# Side chains at the interface of a nanobody and EspC

The target is EspC, a type VII (ESX) excreted virulence factor from Streptomyces: MSDIEALLTELSGLRAARPTGPDGVEALLARARSAAGRWADVLYDVRRSAQGQVGPRADAALEVAFRRAEESYVELEIALADCSRGRPGGH

The starting binder is a nanobody (VHH): QLQLVESGGGLVQAGGSLRLSCTASGSTYSMGWFRQGPGKEREFVAVIRVKMGYTYYVDSVKGRFTISRDNAKNTLYLQMNSLKSEDTAVYYCAAHAVDDKNTAYWGKGTRVTVSS

Predicted structure:
Amino acid sequence: MSDIEALLTELSGLRAARPTGPDGVEALLARARSAAGRWADVLYDVRRSAQGQVGPRADAALEVAFRRAEESYVELEIALADCSRGRPGGH
Amino acid sequence: QLQLVESGGGLVQAGGSLRLSCTASGSTYSMGWFRQGPGKEREFVAVIRVKMGYTYYVDSVKGRFTISRDNAKNTLYLQMNSLKSEDTAVYYCAAHAVDDKNTAYWGKGTRVTVSS
Repeated sequence: MSDIEALLTELSGLRAARPTGPDGVEALLARARSAAGRWADVLYDVRRSAQGQVGPRADAALEVAFRRAEESYVELEIALADCSRGRPGGH
Repeated sequence: QLQLVESGGGLVQAGGSLRLSCTASGSTYSMGWFRQGPGKEREFVAVIRVKMGYTYYVDSVKGRFTISRDNAKNTLYLQMNSLKSEDTAVYYCAAHAVDDKNTAYWGKGTRVTVSS
């Protein structure tokens, strides 16, 4: 519930974003990363709530859905970190 | 303001092992390790999601490095086995705080030198 509200907040920020230059792109990536993390949090909780209530195939599919969402978050974390720290500071 | 303090770096022979530590001053949402080798750009090494324990590694360290966390001590670890000369770098701890997930905080780094 609070994770869903947090996700909606992050998505609203993404929709409003109009990045200009490297700092604007970095801010966009930070919001995308946060939204992806919130989505992974939601799927984690969905799977937990479904445990004991669904069959093994459905549970396995929910696990895969969560893992793929988490991988999306991680790749955005990598992209953001490279963008933030790989940028020439004095350039 | 989240403070991160790394330790555990040093000189080690190829094939050897080291364990790096990073203690955070507050609650973290995610924590990870990056490294910067001599004359190279900083690169991602590994990350852990604190709540779920999900881990991800750059391919060059899979099977050799293990990221882990002691929640009671608020401490991140990187166990580095089968070290190679190309692992020589300054290793940086990075984290996002629970109350500020959009800001990345960085430690000052700990040096790892792998001699052949």

The site is largely helical. It includes a basic patch at the target's Arg33 and Arg38, acidic residues such as Asp41, Glu70 and Glu77, and nonpolar surface around Tyr73, Val74, Ile78 and Ala81.

All structures and binding outcomes here are computed, and none comes from an assay. Numbering runs sequentially along each chain, without an antibody scheme. Each design is compared with the incumbent, the best design so far.

## 1. Arg49→Ser + Tyr56→Val

Arg49→Ser + Tyr56→Val is likely a setback. In the starting binder, Arg49 forms salt bridges with the target's Asp41 and Glu70, while Tyr56 rests on its Val74 and Ile78 and hydrogen-bonds to Glu75. The variant cannot be placed reliably. Shorter side chains presumably give up these contacts, but their separate costs are unknown.

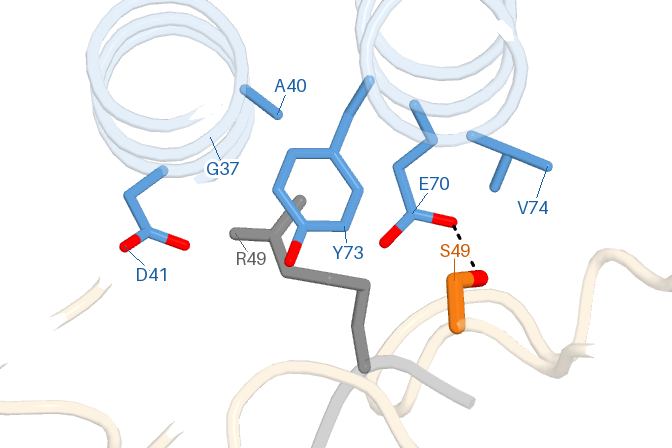
Arg49→Ser, with the old side chain gray, the new one orange, and target residues including Asp41, Glu70 and Tyr73 blue. Here and below, any dashes link polar atoms that lie close in one sampled model; the text follows the consensus of the predictions, so the two can differ.

## 2. Lys101→Ile

The Lys101→Ile variant is likely to bind the target far more avidly than the incumbent. Lysine holds a positive charge close to the target's Arg38. Isoleucine keeps the backbone hydrogen bond to the target's Arg33 and lies against Ser34 and Arg38, while binder Asn102 gains a hydrogen bond to target Glu10. Nonpolar packing in place of repulsion plausibly explains the gain. This design becomes the incumbent.

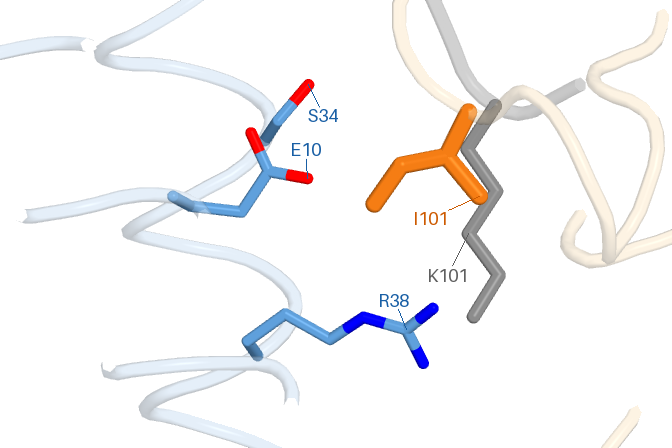
Lys101→Ile beside the target's Glu10, Ser34 and Arg38.

## 3. Tyr29→Lys

Put simply, Tyr29→Lys is predicted to make this binder stick much less tightly. Tyrosine hydrogen-bonds to the target's Asp41 and the Gly37 backbone, and packs against Tyr73. Lysine might be expected to pair with Asp41, yet no dependable pose emerges. This suggests that a flexible, charged chain cannot replace the ring and its hydroxyl.

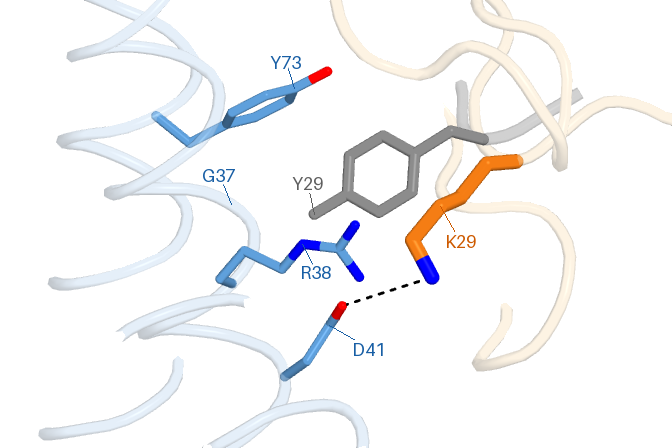
Tyr29→Lys near the target's Gly37, Asp41 and Tyr73.

## 4. Ser30→Phe + Arg49→Asn + His96→Glu

Incorporating Ser30→Phe + Arg49→Asn + His96→Glu is expected to reduce affinity sharply. In the incumbent, Ser30 hydrogen-bonds to target Tyr73, and His96 to target Arg33 and Glu77. The variant's placement is uncertain. Losing the Arg49 salt bridges, crowding position 30 and putting an acid near Glu77 could each contribute.

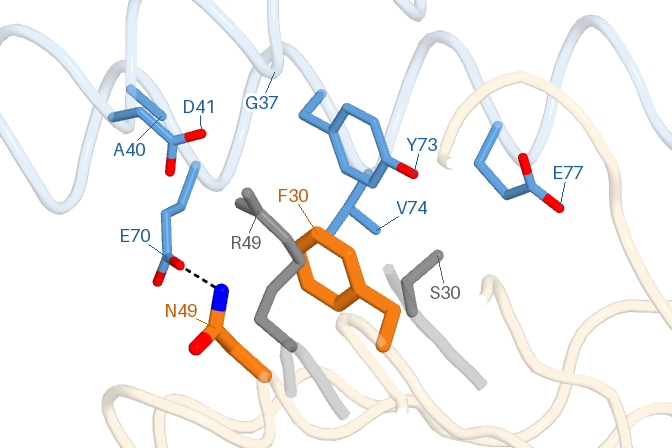
Arg49→Asn and Ser30→Phe with the target's Asp41, Glu70, Tyr73 and Glu77.

## 5. Ile101→Gln

The Ile101→Gln swap severely compromises predicted affinity. Glutamine makes backbone hydrogen bonds to the target's Arg33 and Ser34 but loses isoleucine's packing against Ser34 and Arg38. Elsewhere, binder Arg49 gains a bond to the target's Gly37 backbone, and binder Asn102 loses its bond to Glu10. Since glutamine is neutral, isoleucine's advantage probably involves packing as well as the absence of positive charge.

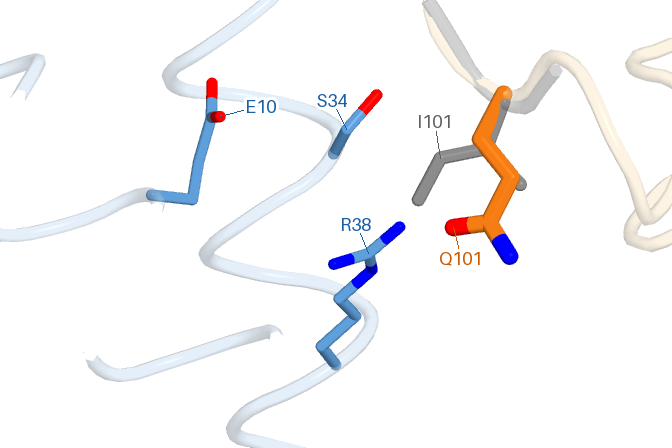
Ile101→Gln beside the target's Glu10, Ser34 and Arg38.

## 6. Tyr54→His + Asn102→Trp

Set against the incumbent, the Tyr54→His + Asn102→Trp variant shows far inferior computed binding. Tyr54 ordinarily leans on target Glu70, and Asn102 hydrogen-bonds to target Glu10 and Ser34 and, through its backbone, Arg33. No convincing complex is obtained. Tryptophan may be too bulky for this polar network, though the histidine could also matter.

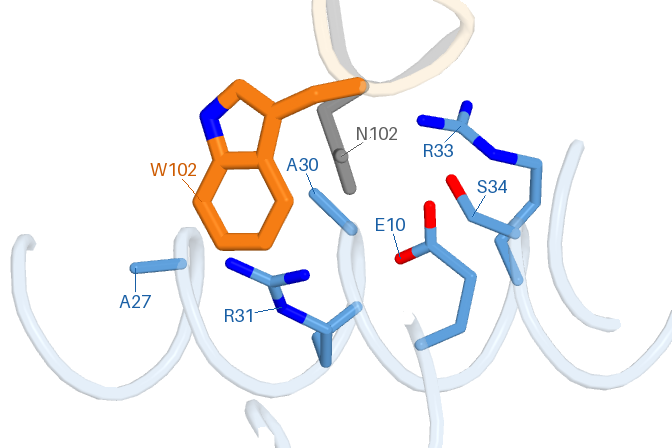
Asn102→Trp among the target's Glu10, Arg31, Arg33 and Ser34.

## 7. Ser30→Leu + Tyr54→Arg + Asn102→Asp

Ser30→Leu + Tyr54→Arg + Asn102→Asp is likely a major setback. Leucine lacks the hydroxyl that bonds to target Tyr73, arginine replaces the ring on target Glu70, and aspartate brings negative charge to a position that bonds to target Glu10. That repulsion is a plausible culprit, but without a trustworthy pose no swap can be singled out.

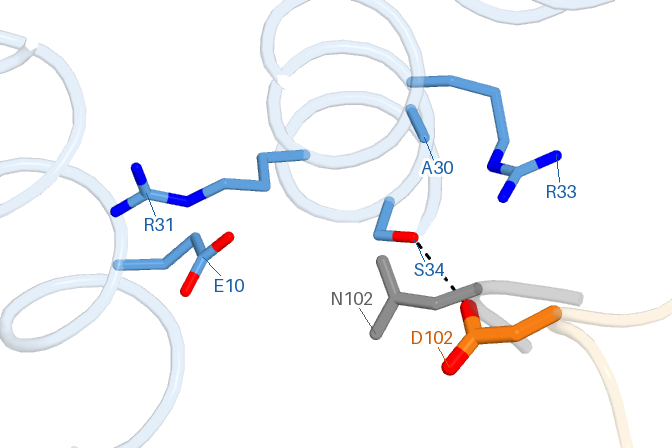
Asn102→Asp near the target's Glu10, Arg33 and Ser34.

## 8. Ser30→Ala + Met52→Ile + His96→Trp

The Ser30→Ala + Met52→Ile + His96→Trp variant is likely to bind far less avidly than the incumbent. Met52 lies against the target's Tyr44 and Phe66, where a branched chain may fit differently. The other swaps put the hydrogen bonds to the target's Tyr73, Arg33 and Glu77 at risk. The new geometry is unresolved, so the cause stays open.

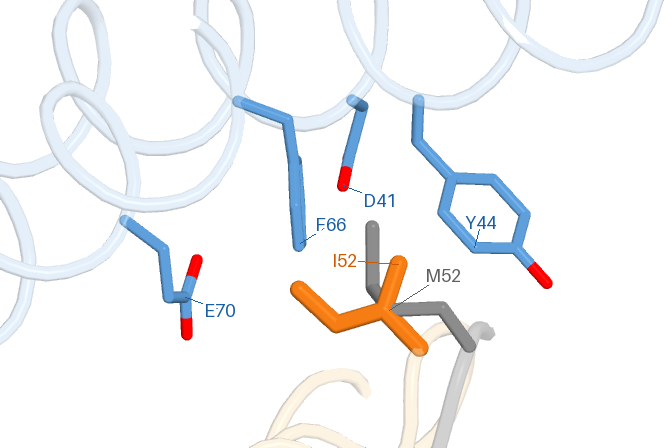
Met52→Ile beside the target's Asp41, Tyr44, Phe66 and Glu70.

## 9. Ser30→Ile + His96→Arg

Put simply, Ser30→Ile + His96→Arg is predicted to make the binder stick more tightly. Ile30 trades a hydrogen bond to target Tyr73 for packing against Tyr73 and Glu77. Arg96 replaces histidine's hydrogen bonds with a salt bridge to target Glu77 and a bond to the target's His91 backbone. It also lies against target Arg33, but the gains appear to outweigh this meeting of like charges. Both swaps are carried forward and share the credit.

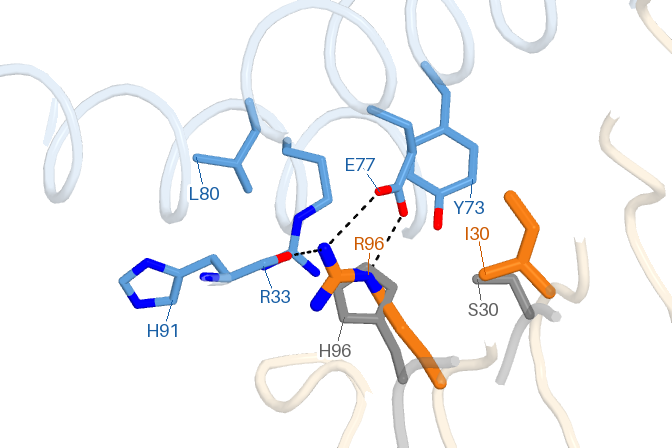
His96→Arg and Ser30→Ile with the target's Arg33, Tyr73, Glu77 and His91.

## 10. Tyr29→Glu + Arg49→Pro + Ile101→Leu

Incorporating Tyr29→Glu + Arg49→Pro + Ile101→Leu is expected to reduce affinity greatly. Glu29 puts a like charge beside target Asp41, where tyrosine makes hydrogen bonds. Pro49 touches target Glu70 but cannot form salt bridges, and Leu101 only grazes target Arg33. The binder shifts, and its Lys51 switches partners from target Asp45 to Asp41. Several anchors seem to weaken together.

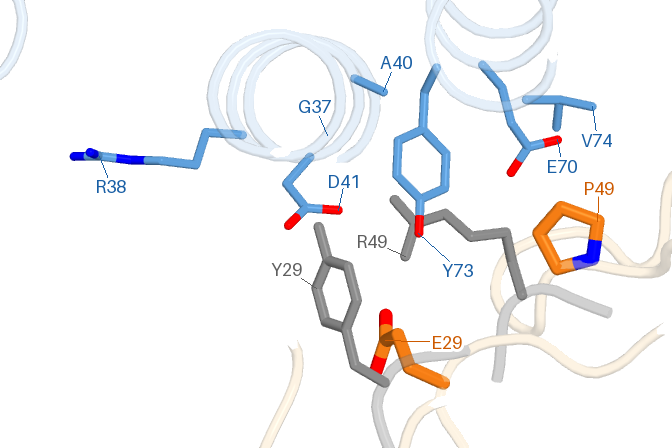
Arg49→Pro and Tyr29→Glu near the target's Gly37, Asp41, Glu70 and Tyr73.

## 11. Met52→Asp

The Met52→Asp swap badly compromises modelled affinity. Aspartate still touches the target's Tyr44 and Phe66, but it loses methionine's contact with Asp41 and sits close to Glu70. Repulsion between carboxylates is the likeliest explanation.

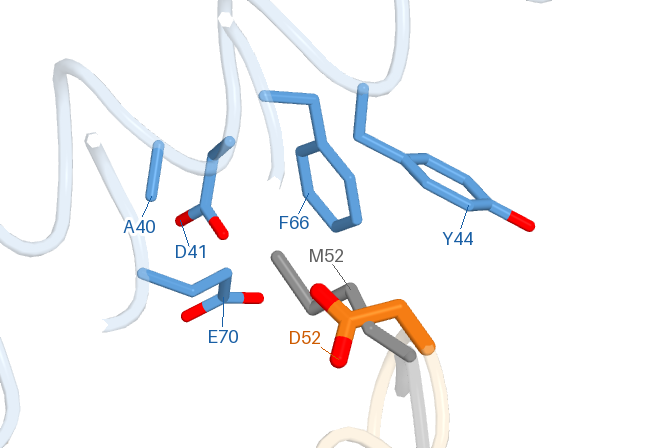
Met52→Asp among the target's Asp41, Tyr44, Phe66 and Glu70.

## 12. Ala104→Asp

The Ala104→Asp variant is set against the incumbent, and its predicted binding is far inferior. Alanine merely brushes the target's His91, and the variant has no well-defined binding pose. So slight a contact does not explain so large a loss.

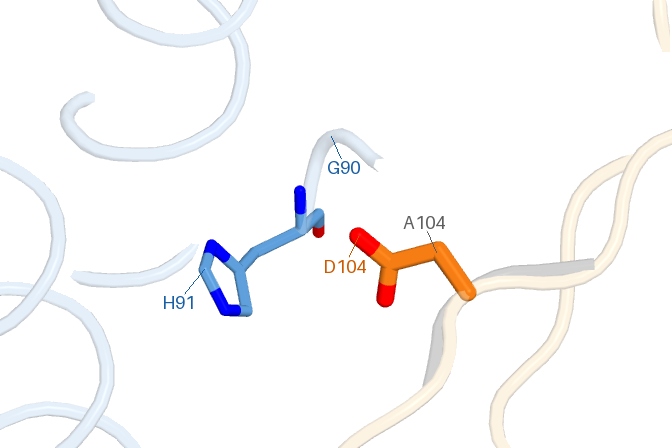
Ala104→Asp, laid onto the earlier design's pose, near the target's Gly90 and His91.

## 13. Met52→Leu + Tyr54→Arg

Met52→Leu + Tyr54→Arg is likely a setback. Leu52 keeps contact with the target's Tyr44 and Phe66 but not Asp41. Arg54 gives up tyrosine's packing against the target's Glu70, Glu71 and Val74, and approaches its Arg67 with no salt bridge to offset the probable repulsion. Binder Lys51 also loses its bridge to target Asp45, and binder Ile101 its contact with target Ser34.

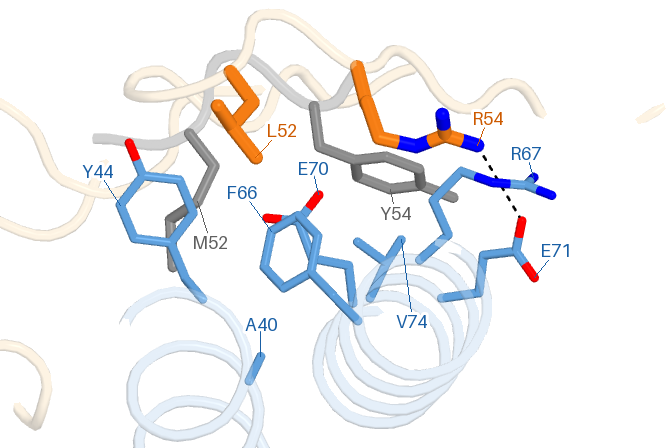
Met52→Leu and Tyr54→Arg with the target's Tyr44, Phe66, Arg67, Glu70 and Glu71.

## 14. Ile101→Val

The Ile101→Val variant is likely to bind about as well as the incumbent. Valine retains the backbone hydrogen bond to target Arg33, although it no longer rests on Ser34. That particular contact therefore seems dispensable when the side chain stays nonpolar and β-branched. The incumbent keeps isoleucine.

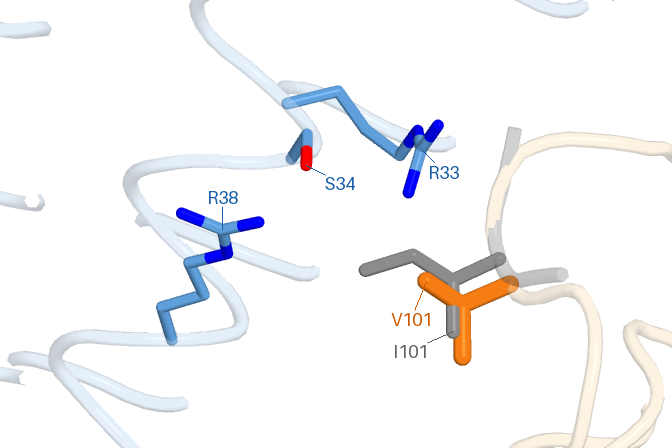
Ile101→Val beside the target's Arg33, Ser34 and Arg38.

## 15. Met52→Ser + Tyr54→Arg + Val98→Arg

Put simply, Met52→Ser + Tyr54→Arg + Val98→Arg is predicted to make the binder stick more tightly. Ser52 stays against the target's Tyr44 and Phe66 and adds a hydrogen bond to Glu70, as does binder Tyr56. Arg54 now forms salt bridges with the target's Glu63, Glu70 and Glu71 and packs against Phe66 and Arg67, despite the latter's charge. Arg98 just reaches target Arg38, whereas valine makes no lasting contact.

The same Arg54 forms no salt bridges in design 13. A small neighbor at position 52 may let it reach the acids, although no design isolates that effect. All three swaps enter the incumbent.

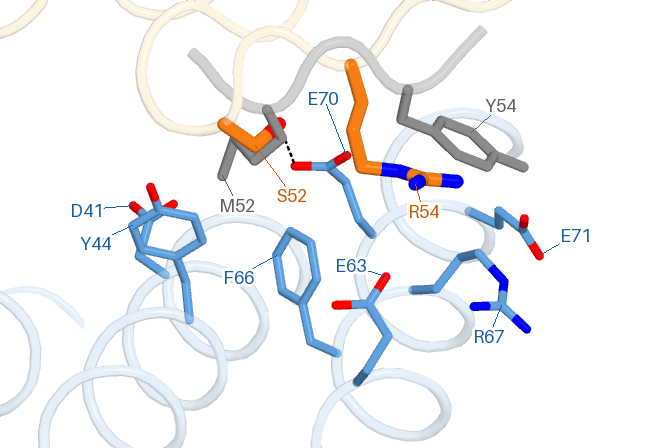
Tyr54→Arg and Met52→Ser with the target's Glu63, Phe66, Arg67, Glu70 and Glu71.

## 16. Lys51→Val + Arg96→Lys + Ile101→Leu

Incorporating Lys51→Val + Arg96→Lys + Ile101→Leu is expected to reduce affinity steeply. Valine cannot reproduce the Lys51 salt bridges to the target's Asp3 and Asp45. The other swaps look conservative, but they reshape the side chains facing the target's Glu77 and Ser34. The complex cannot be modelled with confidence, and any of the three may contribute.

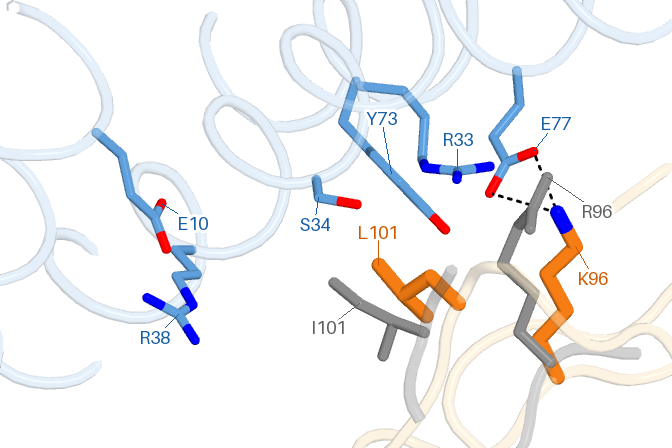
Arg96→Lys and Ile101→Leu near the target's Arg33, Ser34, Arg38 and Glu77.

## 17. Tyr56→Trp + Ile101→Glu + Asn102→His

The Tyr56→Trp + Ile101→Glu + Asn102→His combination compromises predicted affinity. Trp56 loses tyrosine's hydrogen bond to target Glu70 and its contact with Glu71. Glu101 exchanges nonpolar packing for a salt bridge to target Arg38, and His102 keeps the bond to target Glu10 but not to Ser34. Binder Arg49, Ser52 and Arg54 each lose some packing. The new polar contacts apparently fail to repay these losses, and the incumbent stands.

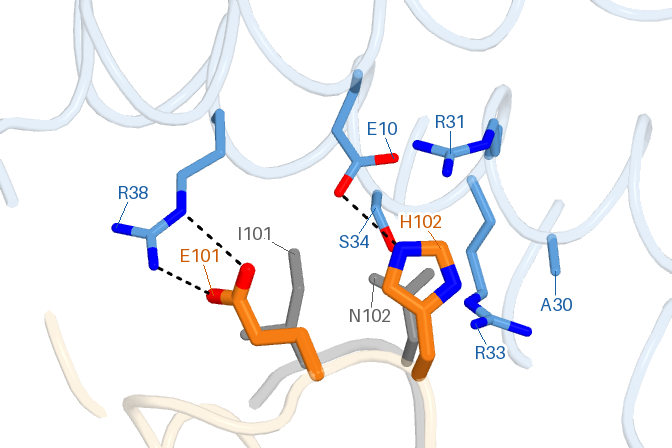
Asn102→His and Ile101→Glu with the target's Glu10, Arg31, Ser34 and Arg38.

## What this target wants

Design 15 is the overall best, with a confidently modelled interface and far better predicted binding than the start. It carries Ser30→Ile + Met52→Ser + Tyr54→Arg + His96→Arg + Val98→Arg + Lys101→Ile.

Its sequence is: QLQLVESGGGLVQAGGSLRLSCTASGSTYIMGWFRQGPGKEREFVAVIRVKSGRTYYVDSVKGRFTISRDNAKNTLYLQMNSLKSEDTAVYYCAARARDDINTAYWGKGTRVTVSS

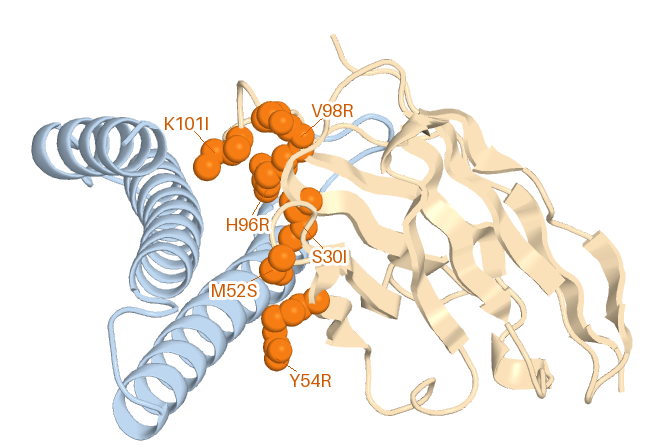
The whole final complex, with the target pale blue, the binder pale orange and side chains that differ from the start as orange spheres.

The predictions favor basic binder residues that reach the target's acids: Arg49 to Asp41 and Glu70, Lys51 to Asp3 and Asp45, Arg96 to Glu77, and Arg54, in the company of Ser52 and Arg98, to Glu63, Glu70 and Glu71. They also favor tyrosine at binder position 29 and isoleucine or valine at 101. The binder's Ser52, Tyr56 and Asn102 supply hydrogen bonds, and its Ile30 packs against target Tyr73. Its Phe34, Phe44 and Val47, which are never varied, cover the target's Ala81, Ile78 and Val74.

Single swaps argue against lysine at binder position 29, lysine or glutamine at 101, and aspartate at 52 or 104. Combined swaps argue, less directly, against removing the charges at 49 and 51 or replacing Asn102. Overall, the predictions favor charge pairing that preserves close packing, and they tolerate a nearby like charge best when the same side chain also forms a salt bridge.